Interviewer: The target is a Knr4/Smi1-like domain-containing protein from Streptococcus.

Target sequence: MAVVTVLKKIIRLYEETTFIPQPVSFSNEKLRIQSSDLTGELLNYYQHIVFNEDLFFANQTFNIILLALDSPARTVECWALQDILQFSEGQYQIFATTDTDDILFCDMKDDSSPVYAGSPGDPNFYKLSESLTEFLEFYFAFSNFWKQREDVPQEEYIVGTGDLIERYLSPNVQATAKEYLLR

Starting minibinder: MKLTEEEIEEILELLFEALEELKELEKSGDPEIEARAWFAKKAVVKALRAIARKNPDTFKEFIERR

A model of the two together, with the target as the first chain:
Amino acid sequence: MAVVTVLKKIIRLYEETTFIPQPVSFSNEKLRIQSSDLTGELLNYYQHIVFNEDLFFANQTFNIILLALDSPARTVECWALQDILQFSEGQYQIFATTDTDDILFCDMKDDSSPVYAGSPGDPNFYKLSESLTEFLEFYFAFSNFWKQREDVPQEEYIVGTGDLIERYLSPNVQATAKEYLLR
Amino acid sequence: MKLTEEEIEEILELLFEALEELKELEKSGDPEIEARAWFAKKAVVKALRAIARKNPDTFKEFIERR
Repeated sequence: MAVVTVLKKIIRLYEETTFIPQPVSFSNEKLRIQSSDLTGELLNYYQHIVFNEDLFFANQTFNIILLALDSPARTVECWALQDILQFSEGQYQIFATTDTDDILFCDMKDDSSPVYAGSPGDPNFYKLSESLTEFLEFYFAFSNFWKQREDVPQEEYIVGTGDLIERYLSPNVQATAKEYLLR
Repeated sequence: MKLTEEEIEEILELLFEALEELKELEKSGDPEIEARAWFAKKAVVKALRAIARKNPDTFKEFIERR
């Protein structure tokens, strides 16, 4: 399945660059999950991926933490999001965070699990992709392009990441993704 | 100013000990404690990454000995 394939590529890239043992394994068969709120691609993602711990990606300008299904960081309470109806009702499901304490979440009403980002103190959410698979394919390309590039001048980052956004993300999210990733 | 290899290893031992304690707190059953432990764990992992980036040979040898 496409989302598992792209995640395997991301994890392999991480292992090649950090030498930290991998805390995740893959199942070709659907794992049993006791969550009534997960749907679509995100449900499929957690049904085929066993996280023993949260997966910390490193050595990039946009580092994400992929969260284990039972991670405290997936909860609404961890981020004080109880007052936002879509979060308290389970429509928005957090699956990752960034090193800068942004959250990455999917909208469960769409089976493609489109990905959004939210920052502390910012009431706006930024749509990054039309699907979870699209986001992860973008992130693999992003991670591979910037790997082992410790001191990237801002001009180079803007051009390179802008090109990656245009190549890998759907046209209708490119402006919003640029607004978030290039700010 | 540079830390010696021995000083870096002492820091790594303390950070990994803290990491183990935080992993236990993440499973305490109290959501507020779990969330606070998670954020503390994130800070510890970021410190470990910074040390690994600046001291890759020392970090690699330390990990292999654990």

Designer: All structures and binding effects here come from computation, not measurement.

Interviewer: Tighter or looser binding after A35K+K41R?

Designer: Much looser, by prediction. The binder's R41 keeps lysine's salt bridge to target D54 but loses the packing on F56. At binder position 35, lysine still touches target C78, though a charge may sit poorly against that fairly nonpolar side chain. Either substitution could be responsible.

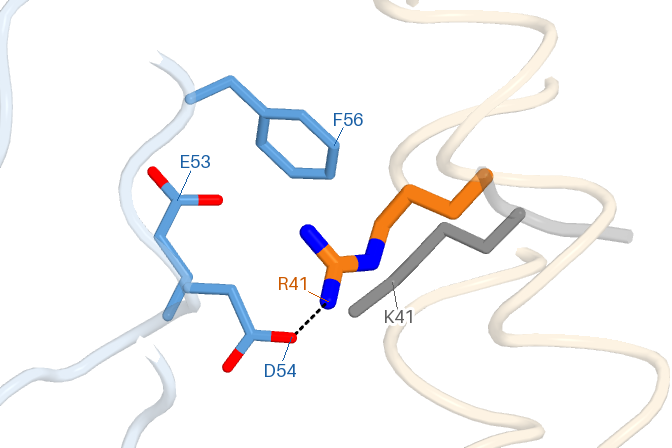
K41R near target E53, D54 and F56, with the old side chain gray, the new one orange and target residues blue. In every panel, a dashed line is a polar contact in that particular model; the text follows the consensus of the predictions, so the two can differ.

Interviewer: Does K23L+K42L+K46M weaken the hold on the target?

Designer: Yes, the predicted hold is far weaker. The binder loses K23's salt bridge to target E53, along with K42's bridge to D101 and hydrogen bonds to the backbone of T98 and D99. Its new M46 packs on target D99, but nonpolar side chains probably compensate poorly among these acids.

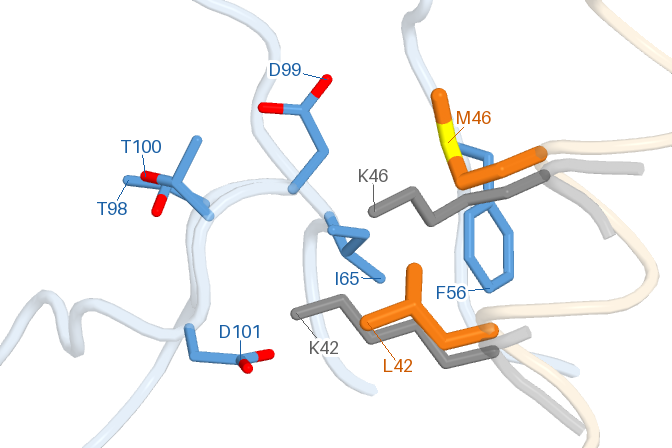
K42L and K46M near target F56, I65, D99 and D101.

Interviewer: Characterise the outcome of E34V+W38V.

Designer: Severely impaired binding in the prediction, with no reliable bound arrangement. In the starting binder, E34 touches target P72, while W38 hydrogen-bonds to target D54 and lies against I65, L67, P72, A73, W79 and T97. Valine can neither fill that space nor make that bond, so I suspect W38V most.

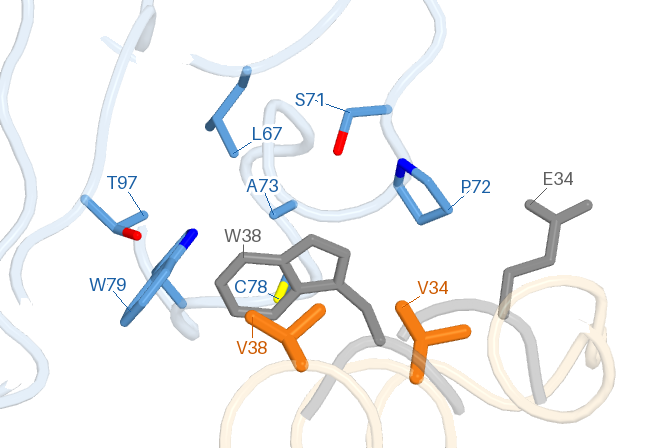
W38V and E34V near target L67, P72, A73, W79 and T97.

Interviewer: Does E26L+F39I+K42M+R49L improve or spoil binding?

Designer: It is predicted to spoil it badly, and again the binder's placement is uncertain. It gives up F39's ring, which rests on target C78 and W79, and the charges that pair K42 with target D101 and R49 with target D99. Removing the binder's E26 from beside the similarly charged target D54 apparently cannot make up for that.

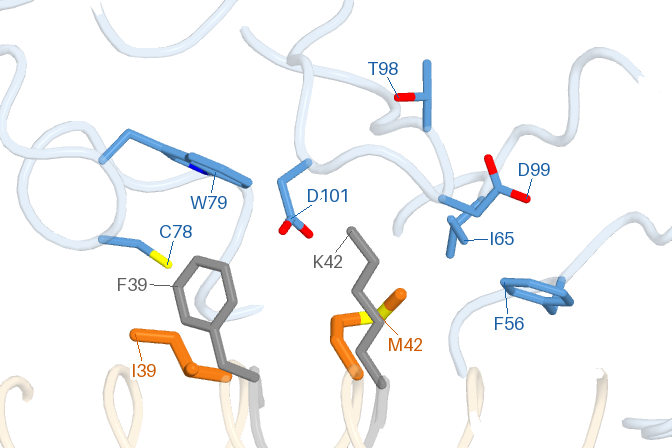
K42M and F39I near target F56, I65, C78, W79, D99 and D101.

Interviewer: Briefly: E34W+R49S and binding?

Designer: Impairs it, as modelled. The binder's W34 adds target A73 to its contact with P72. Its short S49 still touches target A58 but loses arginine's salt bridge to D99 and hydrogen bond to the F57 backbone, the likelier cost.

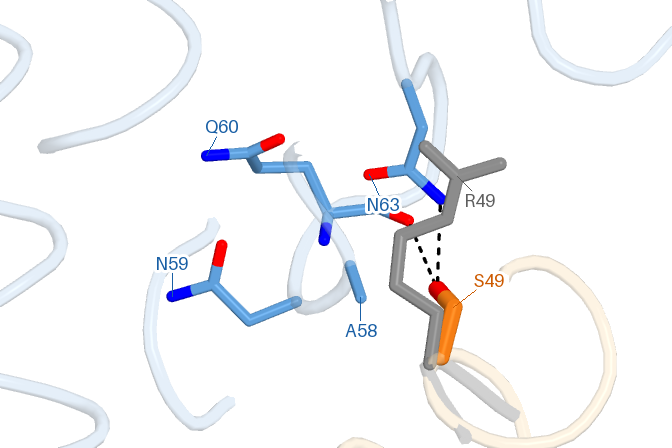
R49S near target A58, N59 and Q60, with the old binder laid onto the new pose.

Interviewer: With E26R+F39L, tighter or looser?

Designer: Far looser in the prediction, with no dependable placement to inspect. Arginine at binder position 26 might seem a better neighbour for target D54, but leucine lacks the flat face that F39 offers target C78 and W79. I cannot separate their effects, and the starting binder remains the running best.

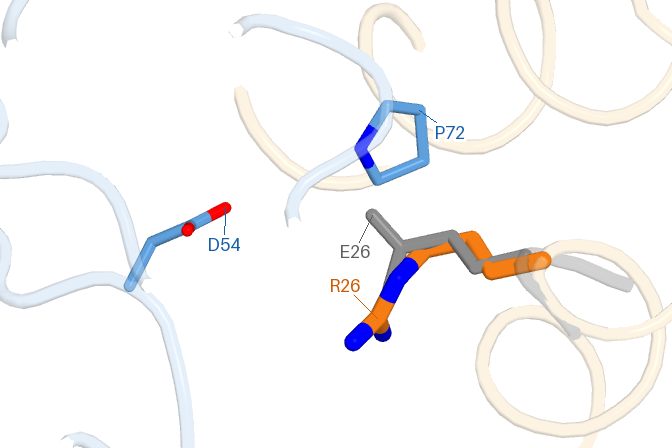
E26R near target D54 and P72, with the variant laid onto the earlier design's pose.

Interviewer: Does K41W+R49Y+R53F+F59V reduce the hold?

Designer: No, the predicted hold becomes firmer, and this is now the running best. The binder's W41 trades a salt bridge for packing on target D54, F56 and I65. Its Y49 gives up the D99 bridge but covers target T18, I20, F56 and A58, hydrogen-bonding to Q22 and the F56 backbone. Binder F53 settles on target A58 and N59, while V59 makes no lasting contact. Burying more surface under rings plausibly outweighs the lost charge pairs and binder K42's lost backbone bonds.

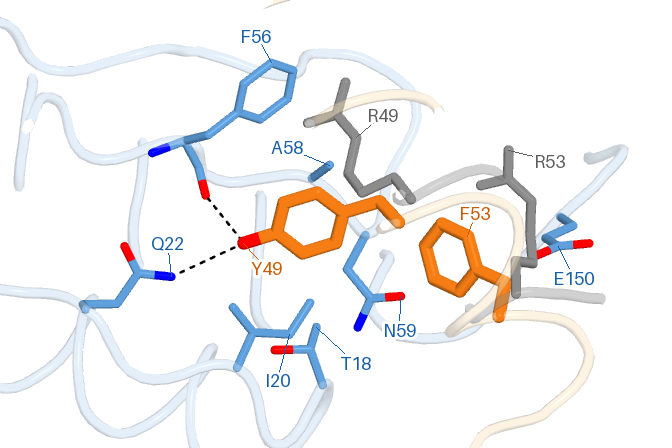
R49Y and R53F near target T18, I20, Q22, F56, A58 and N59.

Interviewer: How would you characterise F39Y+K46F+L48M+F53Y?

Designer: Heavily impaired binding, by prediction. The binder's Y39 gains a hydrogen bond to the target's C78 backbone, while F46 and M48 keep their predecessors' partners. However, binder Y53 leaves target A58 and N59 for E150, and the binder's W38, W41 and Y49 lose target I65, F56 and Q22 respectively. The bulkier substitutions may unsettle the fit.

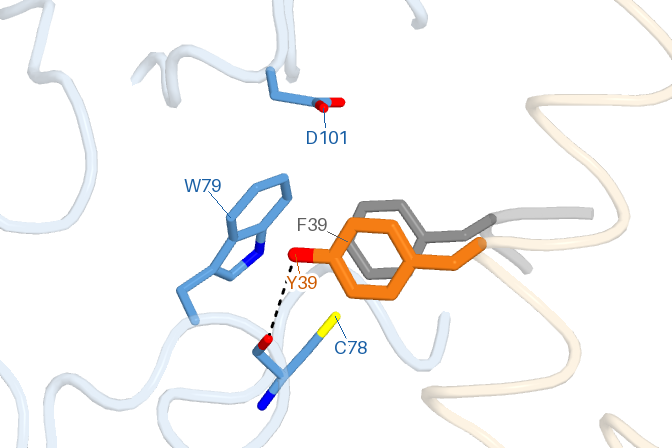
F39Y near target C78, W79 and D101.

Interviewer: Does E9D+E13D+P31R help or hurt binding?

Designer: It seems to do neither in the prediction, so it is not kept. Binder positions 9 and 13 have no lasting target contact before or after. The binder's R31 gains a salt bridge to target E77, but water may compete with that pairing and leave little benefit.

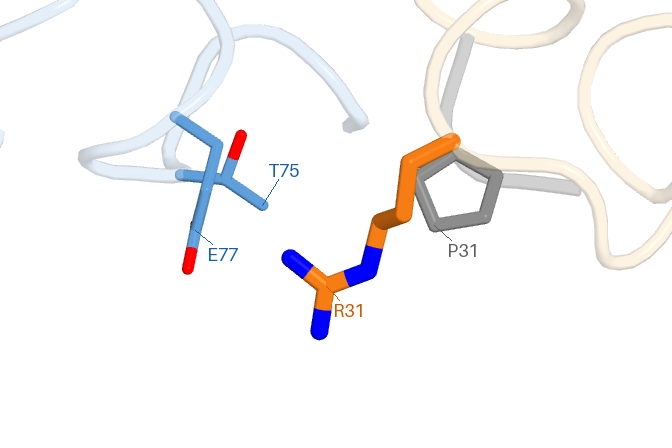
P31R near target T75 and E77.

Interviewer: In short: E9D+V45M and binding?

Designer: Improves it, by prediction, and both substitutions enter the running best. The binder's M45 packs on target F56 as valine does, and its longer, flexible side chain may fit the ring more closely. It is the likelier contributor, since binder D9 stays off the target and also appears in the previous, neutral design.

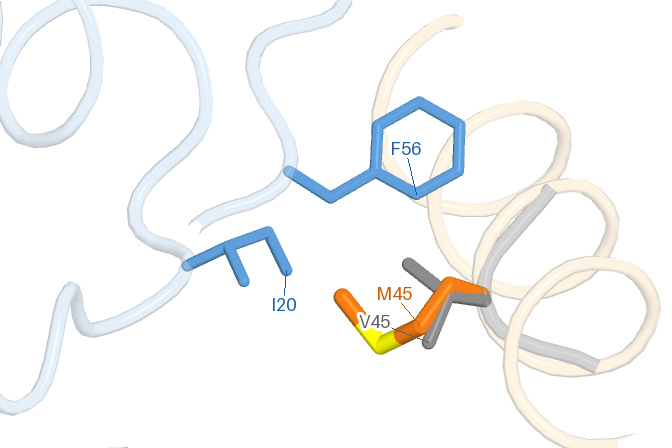
V45M near target I20 and F56.

Interviewer: Is binding tighter or looser with A35I+D57E+I63M?

Designer: Tighter, as computed, so this becomes the running best. The binder's I35 packs on target C78, which alanine only grazes in the preceding design. Binder M63 keeps target P21 but loses I20, and position 57 stays clear of the target. Fuller nonpolar contact with C78 is a plausible reason, though untested alone.

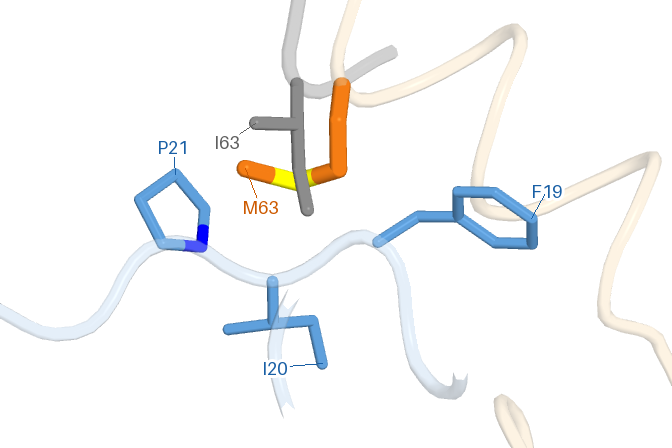
I63M near target F19, I20 and P21.

Interviewer: Is the hold reduced by W41Y+Y49F+F53R?

Designer: Yes, the predicted hold is reduced. The binder's F49 keeps tyrosine's packing but loses the hydrogen bonds to target Q22 and the F56 backbone. Its Y41 bonds to target E53 yet no longer covers D54 or I65. Binder R53 hardly meets the target, whereas F53 in the running best rests on target Q60 and Q148. Any of these losses could matter.

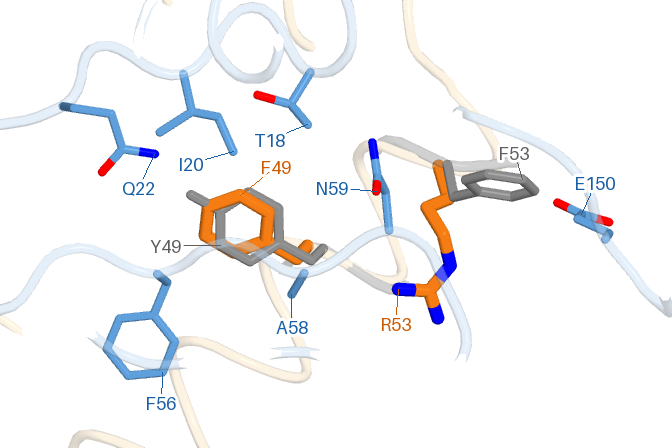
Y49F and F53R near target T18, I20, Q22, F56, A58 and N59.

Interviewer: Characterise binding after W38I+Y49M+M63R.

Designer: Greatly impaired, in the prediction. Of tryptophan's many partners, the binder's I38 retains only target P72. Its M49 loses target T18 and tyrosine's hydrogen bonds. Binder R63 adds packing and a backbone hydrogen bond at target F19, which probably cannot repay the loss of those large rings.

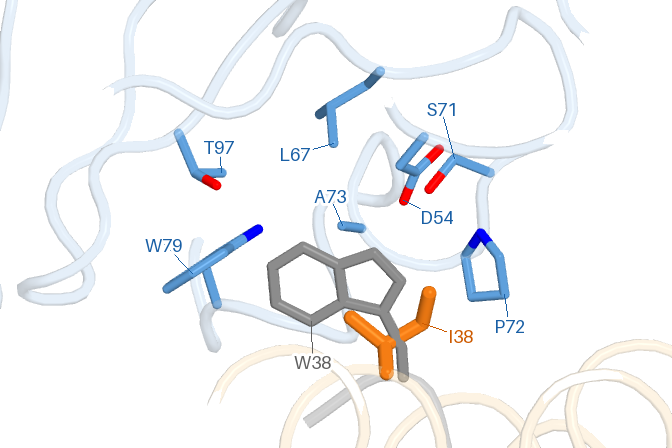
W38I near target D54, L67, P72, A73, W79 and T97.

Interviewer: Does I35M+K42R+M63F tend to improve or spoil binding?

Designer: Neither, as modelled, and the running best stays. The binder's R42 preserves lysine's packing on target I65 and D99 and the salt bridge to D101. Binder M35 still meets target C78, and F63 adds target I20 to P21. Similar chemistry seems to be tolerated at these positions.

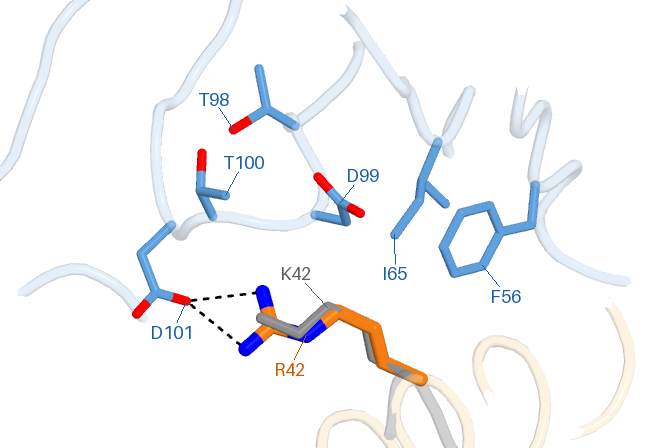
K42R near target I65, D99 and D101.

Interviewer: Briefly: F39Y+M45E+F53M and binding?

Designer: Impairs it, by prediction. The binder's E45 puts a negative charge against target F56 and near the acidic E53, which likely costs something. Binder Y39 loses target W79, and M53 shifts from target Q60 and Q148 to A58 and N59. The binder's Y49 also loses its backbone hydrogen bond.

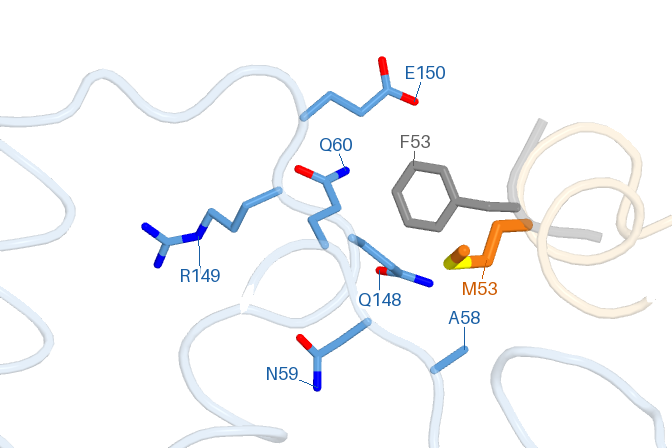
F53M near target A58, N59, Q60 and Q148.

Interviewer: Which design comes out best overall?

Designer: The one carrying E9D+A35I+K41W+V45M+R49Y+R53F+D57E+F59V+I63M. It is predicted to bind far better than the start, with a confidently modelled interface.

Final sequence: MKLTEEEIDEILELLFEALEELKELEKSGDPEIEIRAWFAWKAVMKALYAIAFKNPETVKEFMERR

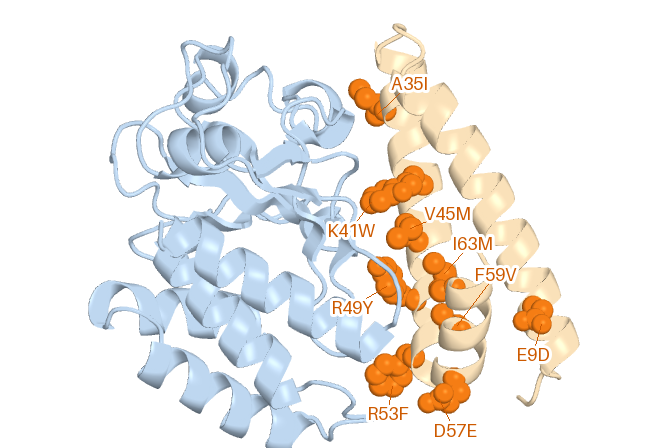
The final complex, with the target pale blue, the binder pale orange and side chains that differ from the start as orange spheres.

Interviewer: What does this target want from a binder?

Designer: The predictions favor large aromatic side chains along the binder's second helix. W38 fills the space lined by target I65, L67, P72 and W79, with binder F39 beside it on target C78 and W79. The binder's W41, M45 and Y49 surround target F56, with the tyrosine also hydrogen-bonding to target Q22, and binder F53 extends the interface to target Q60 and Q148.

They also favor nonpolar side chains at binder positions 35 and 63, facing target C78 and P21, lysine or arginine at binder 42 for target D101, and keeping binder K23 for target E53.

Avoid shrinking the binder's W38, replacing F39 or Y49, making position 42 nonpolar, or putting lysine at 35 or an acid at 45. These substitutions all come in groups, so the individual lessons are inferences, but together they point to broad, close packing with positive charges kept beside the target's acids.